The target was a DUF4926 domain-containing protein from Pseudomonadota.

Target sequence: MDEYSKLEKYIVASDVSSVRDGIGVEVYSGKDMLLEIFRDDTKKVREVTLYKKELDLELVEQAIAIFKKEIPWEFQE

Starting nanobody, numbered sequentially rather than by an antibody scheme: QLQLVESGGGLVQAGGSMRLSCAASRNITVYIVGWHRQAPGKQRELVAKIFEELTRYADSVKGRFTISRDNTKNTVYLQMNSLKVEDTAVYYCAATLQYTSHTYWGQGTQVTVSS

Co-folded model of the target and the binder:
């Protein structure tokens, strides 16, 4: 996608464990996850988890944009 | 719609190995497929999941368990090595399409690890 040129690969995945219920964006470089942005419908919070100490600012901006575009904002029951 | 059938569970001694299979009723290439487990009195937890070449493992099984798939057989496998008593649980196969929250579950297969 030209609009999201910093993103190599991402998936939009729900989490169905009894500890965390929700849906988010997982962003990868090769096989390594760089960050996850998750709408946690159990805790009613939107959390960012970083798997690298340093990430490209534009990559992070585009990951947030994908999260806002692809994932309904409102928490669900 | 999508049917998932787990097999391969049973009794095994600690230190042993076991391979679980999850057979799907249709092509699963586009699904995120995973294994979850629930031990008595505990919450169900993700063990491993796979989508294309991407895999994710729970910390407790990393280095001991391997998830893999065979798209020609619509089957996902969980190879479990160096089994511990704490791996005793019912293991469930689950599949979810991207962008959705609906998950298809199998019936589960019991894995019992004895000392």
């Amino acid at each position: 996608m030209d609009e999201y040129s910093k993103l190599e690969k991402y998936i939009v995945a729900s989490d169905v464990s009894s500890v965390r219920d929700g849906i988010g964006v997982e962003v990868y470089s090769g096989k390594d996850m760089l960050l996850e942005i998750f709408r946690d419908d159990t805790k009613k919070v939107r959390e960012v988890t970083l798997y690298k100490k340093e990430l490209d600012l534009e990559l992070v901006e585009q990951a947030i944009a994908i999260f806002k575009k692809e994932i309904p904002w409102e928490f669900q029951e | 719609q999508l049917q998932l059938v787990e097999s391969g569970g049973g009794l095994v001694q600690a230190g042993g190995s076991m391979r679980l299979s999850c057979a799907a009723s249709r092509n699963i290439t586009v699904y995120i497929v995973g294994w979850h487990r629930q031990a008595p009195g505990k919450q169900r937890e993700l063990v491993a999941k796979i989508f294309e070449e991407l895999t994710r493992y729970a910390d407790s099984v990393k280095g001991r368990f391997t998830i893999s798939r065979d798209n020609t057989k619509n089957t996902v496998y969980l190879q479990m090595n160096s089994l511990k008593v704490e791996d005793t649980a019912v293991y469930y196969c689950a599949a979810t399409l991207q962008y959705t929250s609906h998950t298809y579950w199998g019936q589960g297969t019991q894995v019992t690890v004895s000392s």

Every structure and outcome described here was predicted by computation, and none was measured.

The first variant carried Y99R in the binder's CDR3, and predicted binding improved. The tyrosine had rested against target V12 and E70, with its backbone hydrogen-bonded to that of V12. Arginine preserved the contacts with V12 and formed a salt bridge to E70, which lies on a helix. Giving this acidic side chain a positive partner probably accounted for the gain. This variant became the baseline.

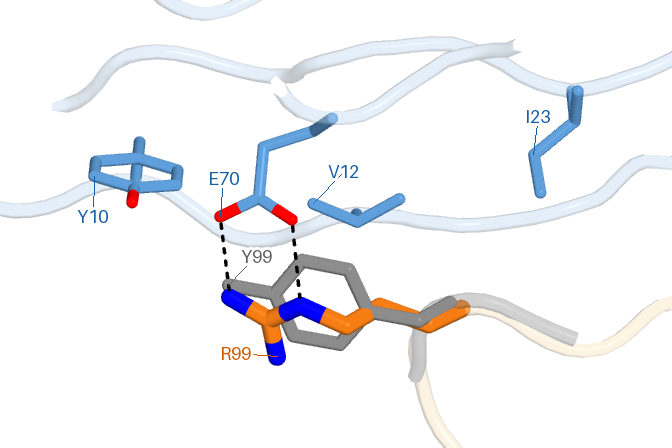
Y99R near target Y10, V12, I23 and E70, with the old side chain in gray, the new one in orange and target residues in blue. Throughout, dashed lines are the polar contacts of just the one model drawn; some don't hold up in repeat predictions, and the text doesn't count them.

With E52Q in CDR2, computed binding went down sharply. The glutamate had formed a salt bridge with target K9, whereas the variant could not be placed on the target with confidence. Glutamine has nearly the same size and shape but is neutral, so the negative charge was probably what mattered. E52 was kept.

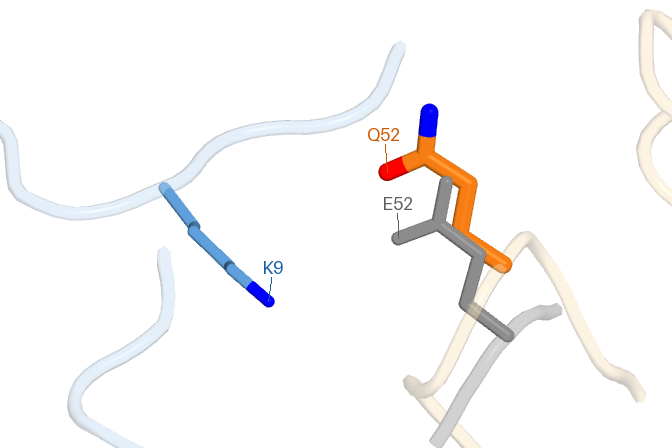
The binder's E52Q replacement beside target K9.

Combining E52L and R56G in CDR2 with T103P in CDR3 had a strongly negative predicted effect. In the baseline, E52 paired with target K9, and T103 lay against target V16. Binder R56 formed salt bridges to target E26 and E36, touched M33 and hydrogen-bonded to Y51, though it also sat near the positive R20. No reliable arrangement emerged for the variant, which was dropped. Losing the charge at 52 might have been enough, given E52Q, but the other replacements could also have contributed.

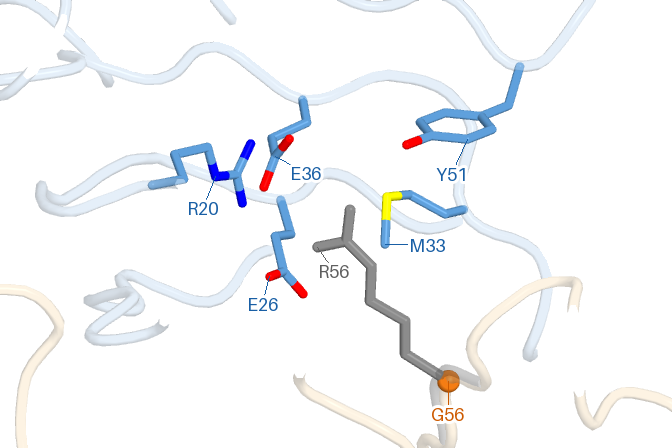
R56G, laid onto the earlier design's pose, with target R20, E26, M33, E36 and Y51.

S101R in CDR3 left predicted binding essentially unchanged. The serine had only grazed target S14, V16 and I23. Arginine lay against S14 and I23, made salt bridges to D21 and D41, and hydrogen-bonded to Q76, but it also approached the target's positive R39. That repulsion, or the cost of immobilizing a long side chain, may have offset the new attractions. A richer set of contacts did not guarantee a better prediction, and serine stayed in the baseline.

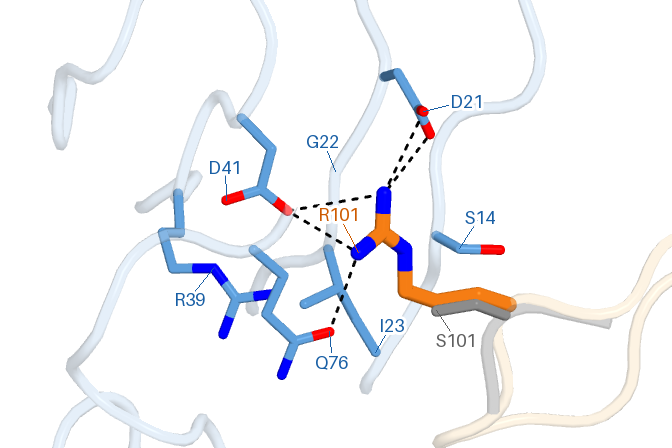
S101R among target S14, D21, I23, R39, D41 and Q76.

The neighboring replacement T100S also made little difference to computed binding. Threonine and serine both hydrogen-bonded to target S14 through the binder's backbone. Such a contact has no direct need for threonine's extra methyl group, which likely explained the tolerance. The baseline remained as it was.

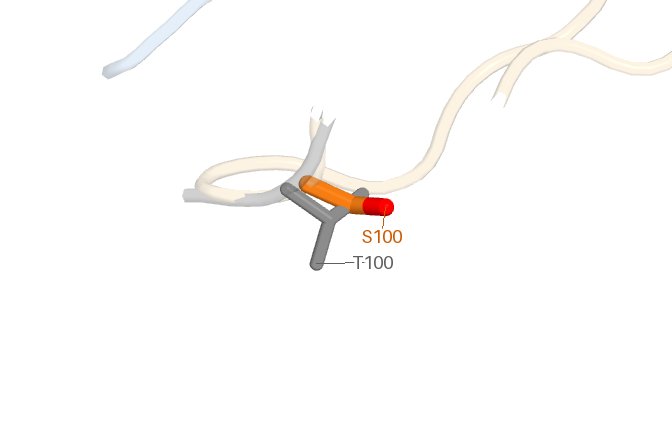
The old and new side chains of the binder's T100S replacement.

F51R in CDR2 greatly reduced predicted binding. The phenylalanine ring had been nestled against I11 on a target strand, and with arginine there was no dependable model of the complex. A charged group that prefers water is a poor partner for isoleucine, so the loss of hydrophobic packing was a plausible cause. F51 was retained.

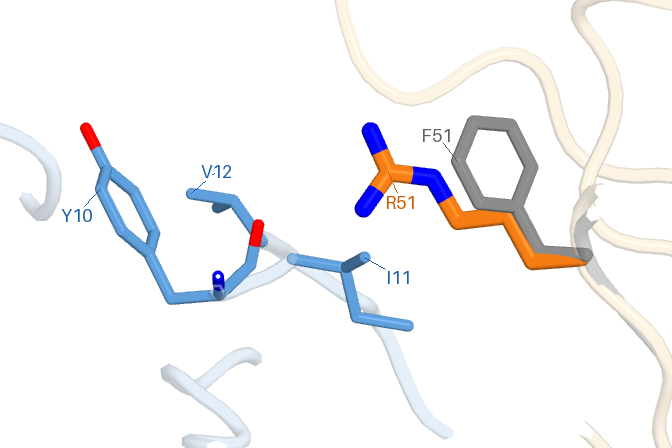
F51R, superimposed on the earlier design's pose, with target Y10, I11 and V12.

The predicted effect of L54E, in the same loop, was strongly negative. Leucine had made contact with target K9 and Y28, while the variant's position on the target was uncertain. A nearby lysine might seem to invite glutamate, but much of a lysine side chain is hydrocarbon. Together with the tyrosine ring, it probably offered a surface better suited to leucine, which stayed.

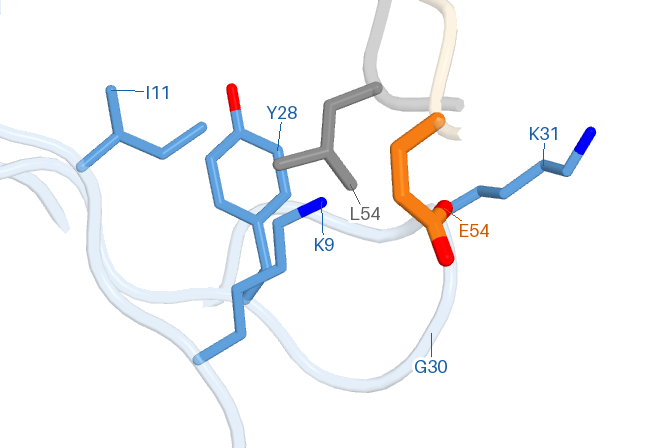
L54E with target K9, I11, Y28, G30 and K31.

A variant joined T100S, S101Q and T103A in CDR3, and computed binding went up. S100 maintained the backbone hydrogen bond to target S14, and A103 touched target V16 as threonine had. Q101 reached farther than serine, settling against target S14 and I23 and hydrogen-bonding to R39 and D41. A neutral amide can both donate and accept hydrogen bonds, which may have suited this patch of mixed charge. T100S alone had been neutral, but neither of the other replacements was isolated, so the gain belonged to the set. All three entered the baseline alongside R99.

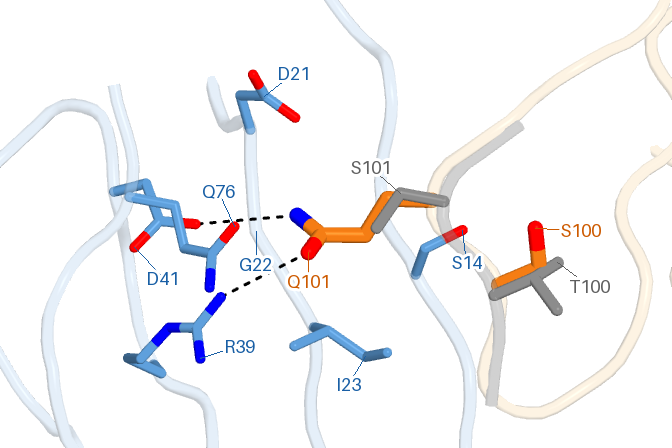
S101Q and T100S with target S14, D21, I23, R39 and D41.

When L54E in CDR2 accompanied Q98A and Q101L in CDR3, predicted binding was severely reduced. Binder L54 had touched target K9, Y28 and K31, while Q98 had rested on target I11 and hydrogen-bonded to the backbone of V12. Alanine could not supply that bond, nor could leucine reproduce those from Q101 to target R39 and D41. The complex was too uncertain for new contacts to be read. Because L54E had been so damaging alone, this discarded variant said little about positions 98 and 101.

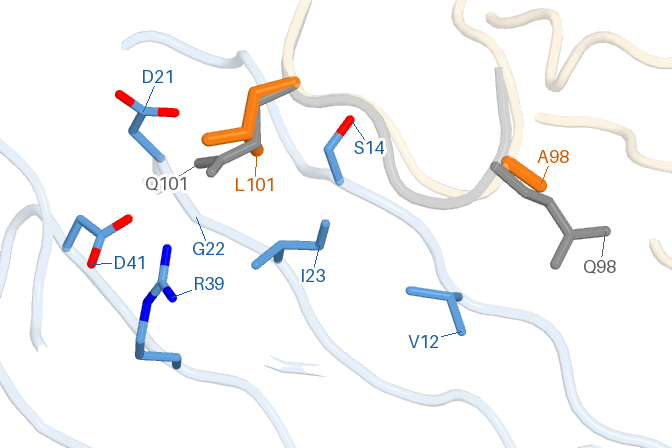
Q101L and Q98A, laid onto the earlier design's pose, near target V12, S14, I23, R39 and D41.

L54K, R56I and R99Q together sent computed binding steeply down. They put a charge where leucine had met target K9 and Y28, and removed the arginines that had paired with target E26 and E36 from CDR2 and with E70 from CDR3. Lysine at 54 might also have been repelled by target K9 and K31. With no trustworthy placement of the variant, these explanations could not be separated. The baseline stood.

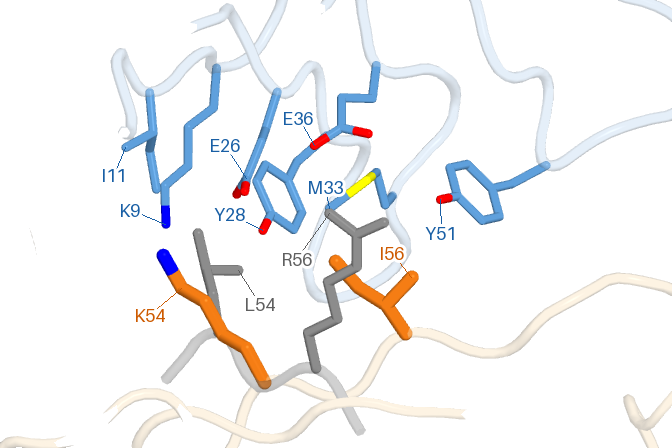
R56I and L54K with target K9, E26, Y28, M33, E36 and Y51.

For R56H, R99Y and Q101R together, the predicted effect was roughly neutral. H56 gave up the salt bridges to target E26 and E36, but escaped the nearby charge of R20 and leaned on M33 and Y51. Y99 hydrogen-bonded to target E70 in place of the salt bridge. R101 exchanged glutamine's hydrogen bonds for salt bridges to target D21 and D41, close to R39. Elsewhere, binder I32 met target I11, and binder T55 made a backbone hydrogen bond with target K31. Gains and losses may have cancelled, and the variant was not adopted.

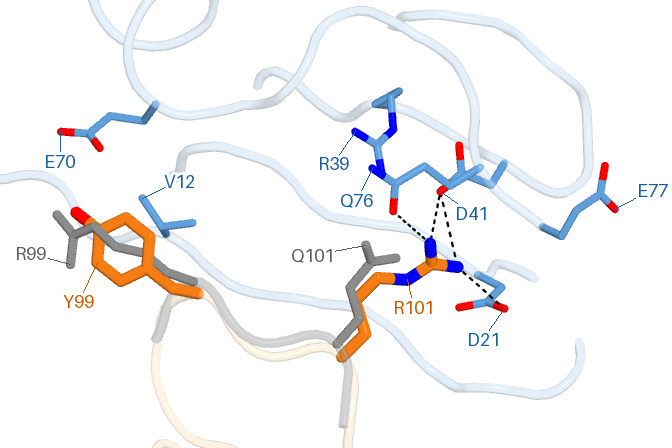
Q101R and R99Y with target V12, D21, R39, D41 and E70.

R56H by itself left computed binding about level. Histidine again contacted target M33 and Y51 without arginine's salt bridges, and the backbone bond between binder T55 and target K31 reappeared. Binder I32 and R44 gained contacts with target I11 and S18, respectively, while Q101 lost its hydrogen bonds to target R39 and D41. The salt bridges at 56 thus seemed dispensable, perhaps because repulsion from target R20 had limited their value. The baseline still held R56.

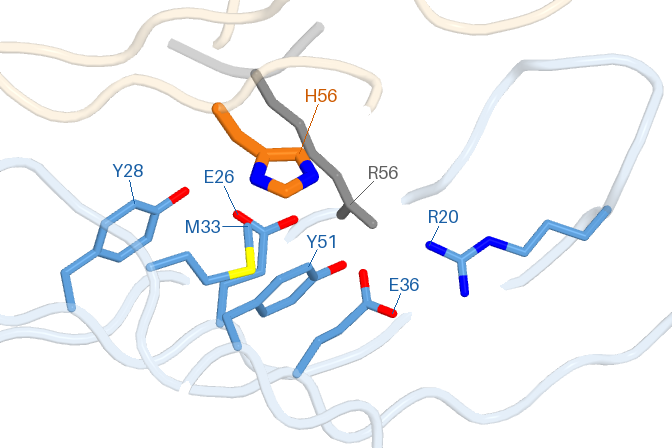
R56H surrounded by target R20, E26, Y28, M33, E36 and Y51.

In CDR1, I32M reduced predicted binding. Both side chains lay against target A13. Farther away, binder R44 gained a backbone hydrogen bond to target S18, and binder Q101 lost its packing against S14. These contacts did not clearly explain the decline, although compact, branched isoleucine may have fitted better than flexible methionine. I32 was kept.

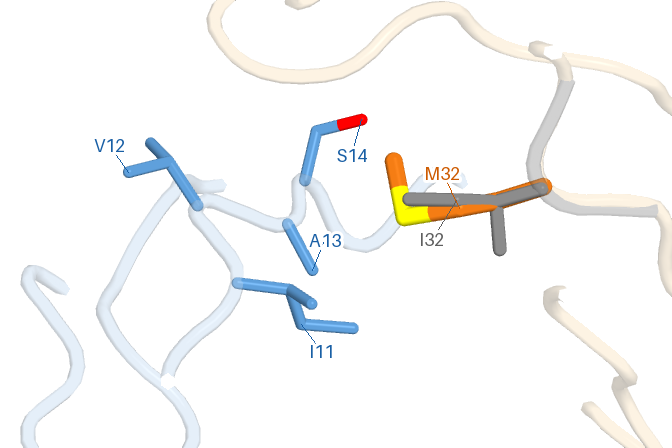
I32M beside target I11, V12, A13 and S14.

The CDR3 combination T96L, S100A and A103P had a negative predicted effect. L96 rested on target A13 and S14, where threonine had only brushed S14. A100 preserved the backbone bond to S14, and P103 still touched V16. Binder Q101, however, lost its packing against target S14 and I23 and its hydrogen bond to R39, while gaining a backbone bond to S14. The bulkier leucine or the rigid proline may have shifted the loop at this neighbor's expense. None of the three was carried forward.

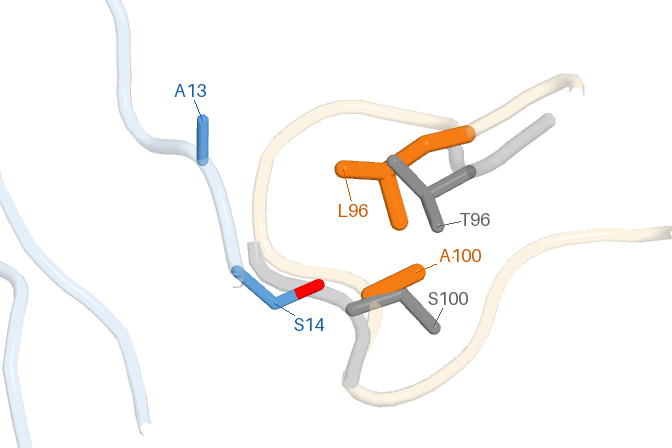
S100A and T96L next to target A13 and S14.

With R56H, Q101R and A103Y, predicted binding improved. Alanine at 103 had touched only target V16, whereas tyrosine also lay against S14 and hydrogen-bonded to its side chain and backbone. R101 replaced glutamine's hydrogen bonds with salt bridges to target D21 and D41 and a hydrogen bond to Q76, resting on S14 and G22 despite the nearby R39. H56 again traded arginine's salt bridges for packing against target M33 and Y51. Binder T55 gained its backbone bond to target K31, while framework W105 lost contact with V16. Since H56 and R101 had appeared in neutral variants, Y103 was a plausible contributor, but it was never tested alone. The trio became the baseline.

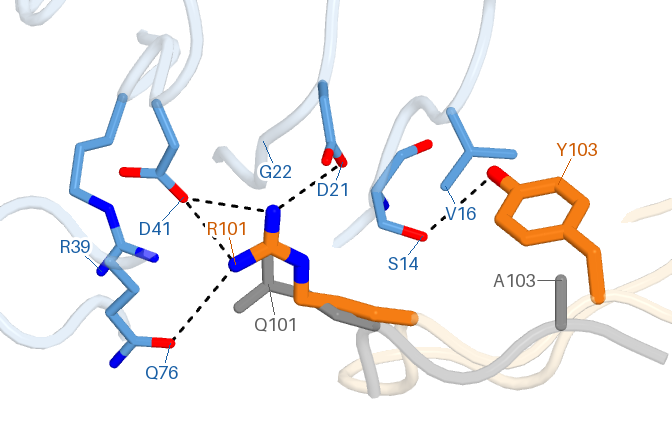
Q101R and A103Y with target S14, V16, D21, G22, R39, D41 and Q76.

T55V in CDR2, with R99L and Y103E in CDR3, brought computed binding far down. V55 preserved the backbone bond to target K31. L99 still touched target V12 but lost both the backbone bond to it and the salt bridge to E70. E103 kept a hydrogen bond to target S14 and contact with V16, yet no longer lay against S14 or bonded to its backbone. Binder R101 gained contact with target I23. The loosened hold of CDR3 on the target strand was a likely cause, though no single replacement could be blamed, and the variant was set aside.

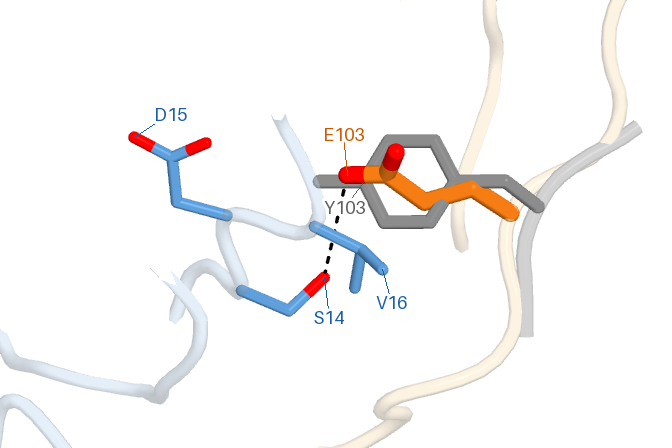
Y103E near target S14, D15 and V16.

The best design overall differed from the start by R56H, Y99R, T100S, S101R and T103Y, and its predicted binding was greatly improved, with a confidently modelled interface.

Final sequence: QLQLVESGGGLVQAGGSMRLSCAASRNITVYIVGWHRQAPGKQRELVAKIFEELTHYADSVKGRFTISRDNTKNTVYLQMNSLKVEDTAVYYCAATLQRSRHYYWGQGTQVTVSS

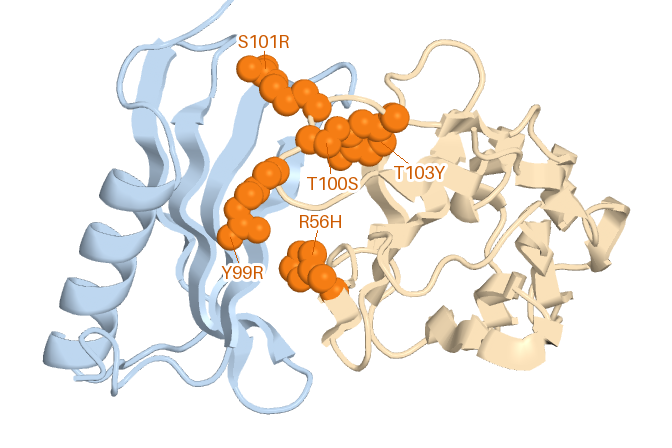
The whole final complex, with the target in pale blue, the binder in pale orange and side chains that differ from the start as orange spheres.

Taken together, the predictions favored a binder that gripped the target strand from K9 to S14. In CDR2, that meant an acidic E52 opposite target K9, an aromatic F51 on I11 and a nonpolar L54 against K9 and Y28. Position 56 accepted arginine or histidine beside target M33 and Y51, and in CDR1, isoleucine at 32 suited target A13 better than methionine did.

In CDR3, the favored design bonded to the backbone of target V12 through Q98 and R99, with that arginine also pairing with E70. Serine or threonine served at 100. A long polar side chain at 101, reaching toward target D41, and tyrosine at 103, covering S14 and V16, were favored as parts of combinations. The predictions argued most clearly against neutralizing position 52 or introducing charge at 51 or 54, and more tentatively against combinations that put leucine or glutamine at 99, or proline or glutamate at 103.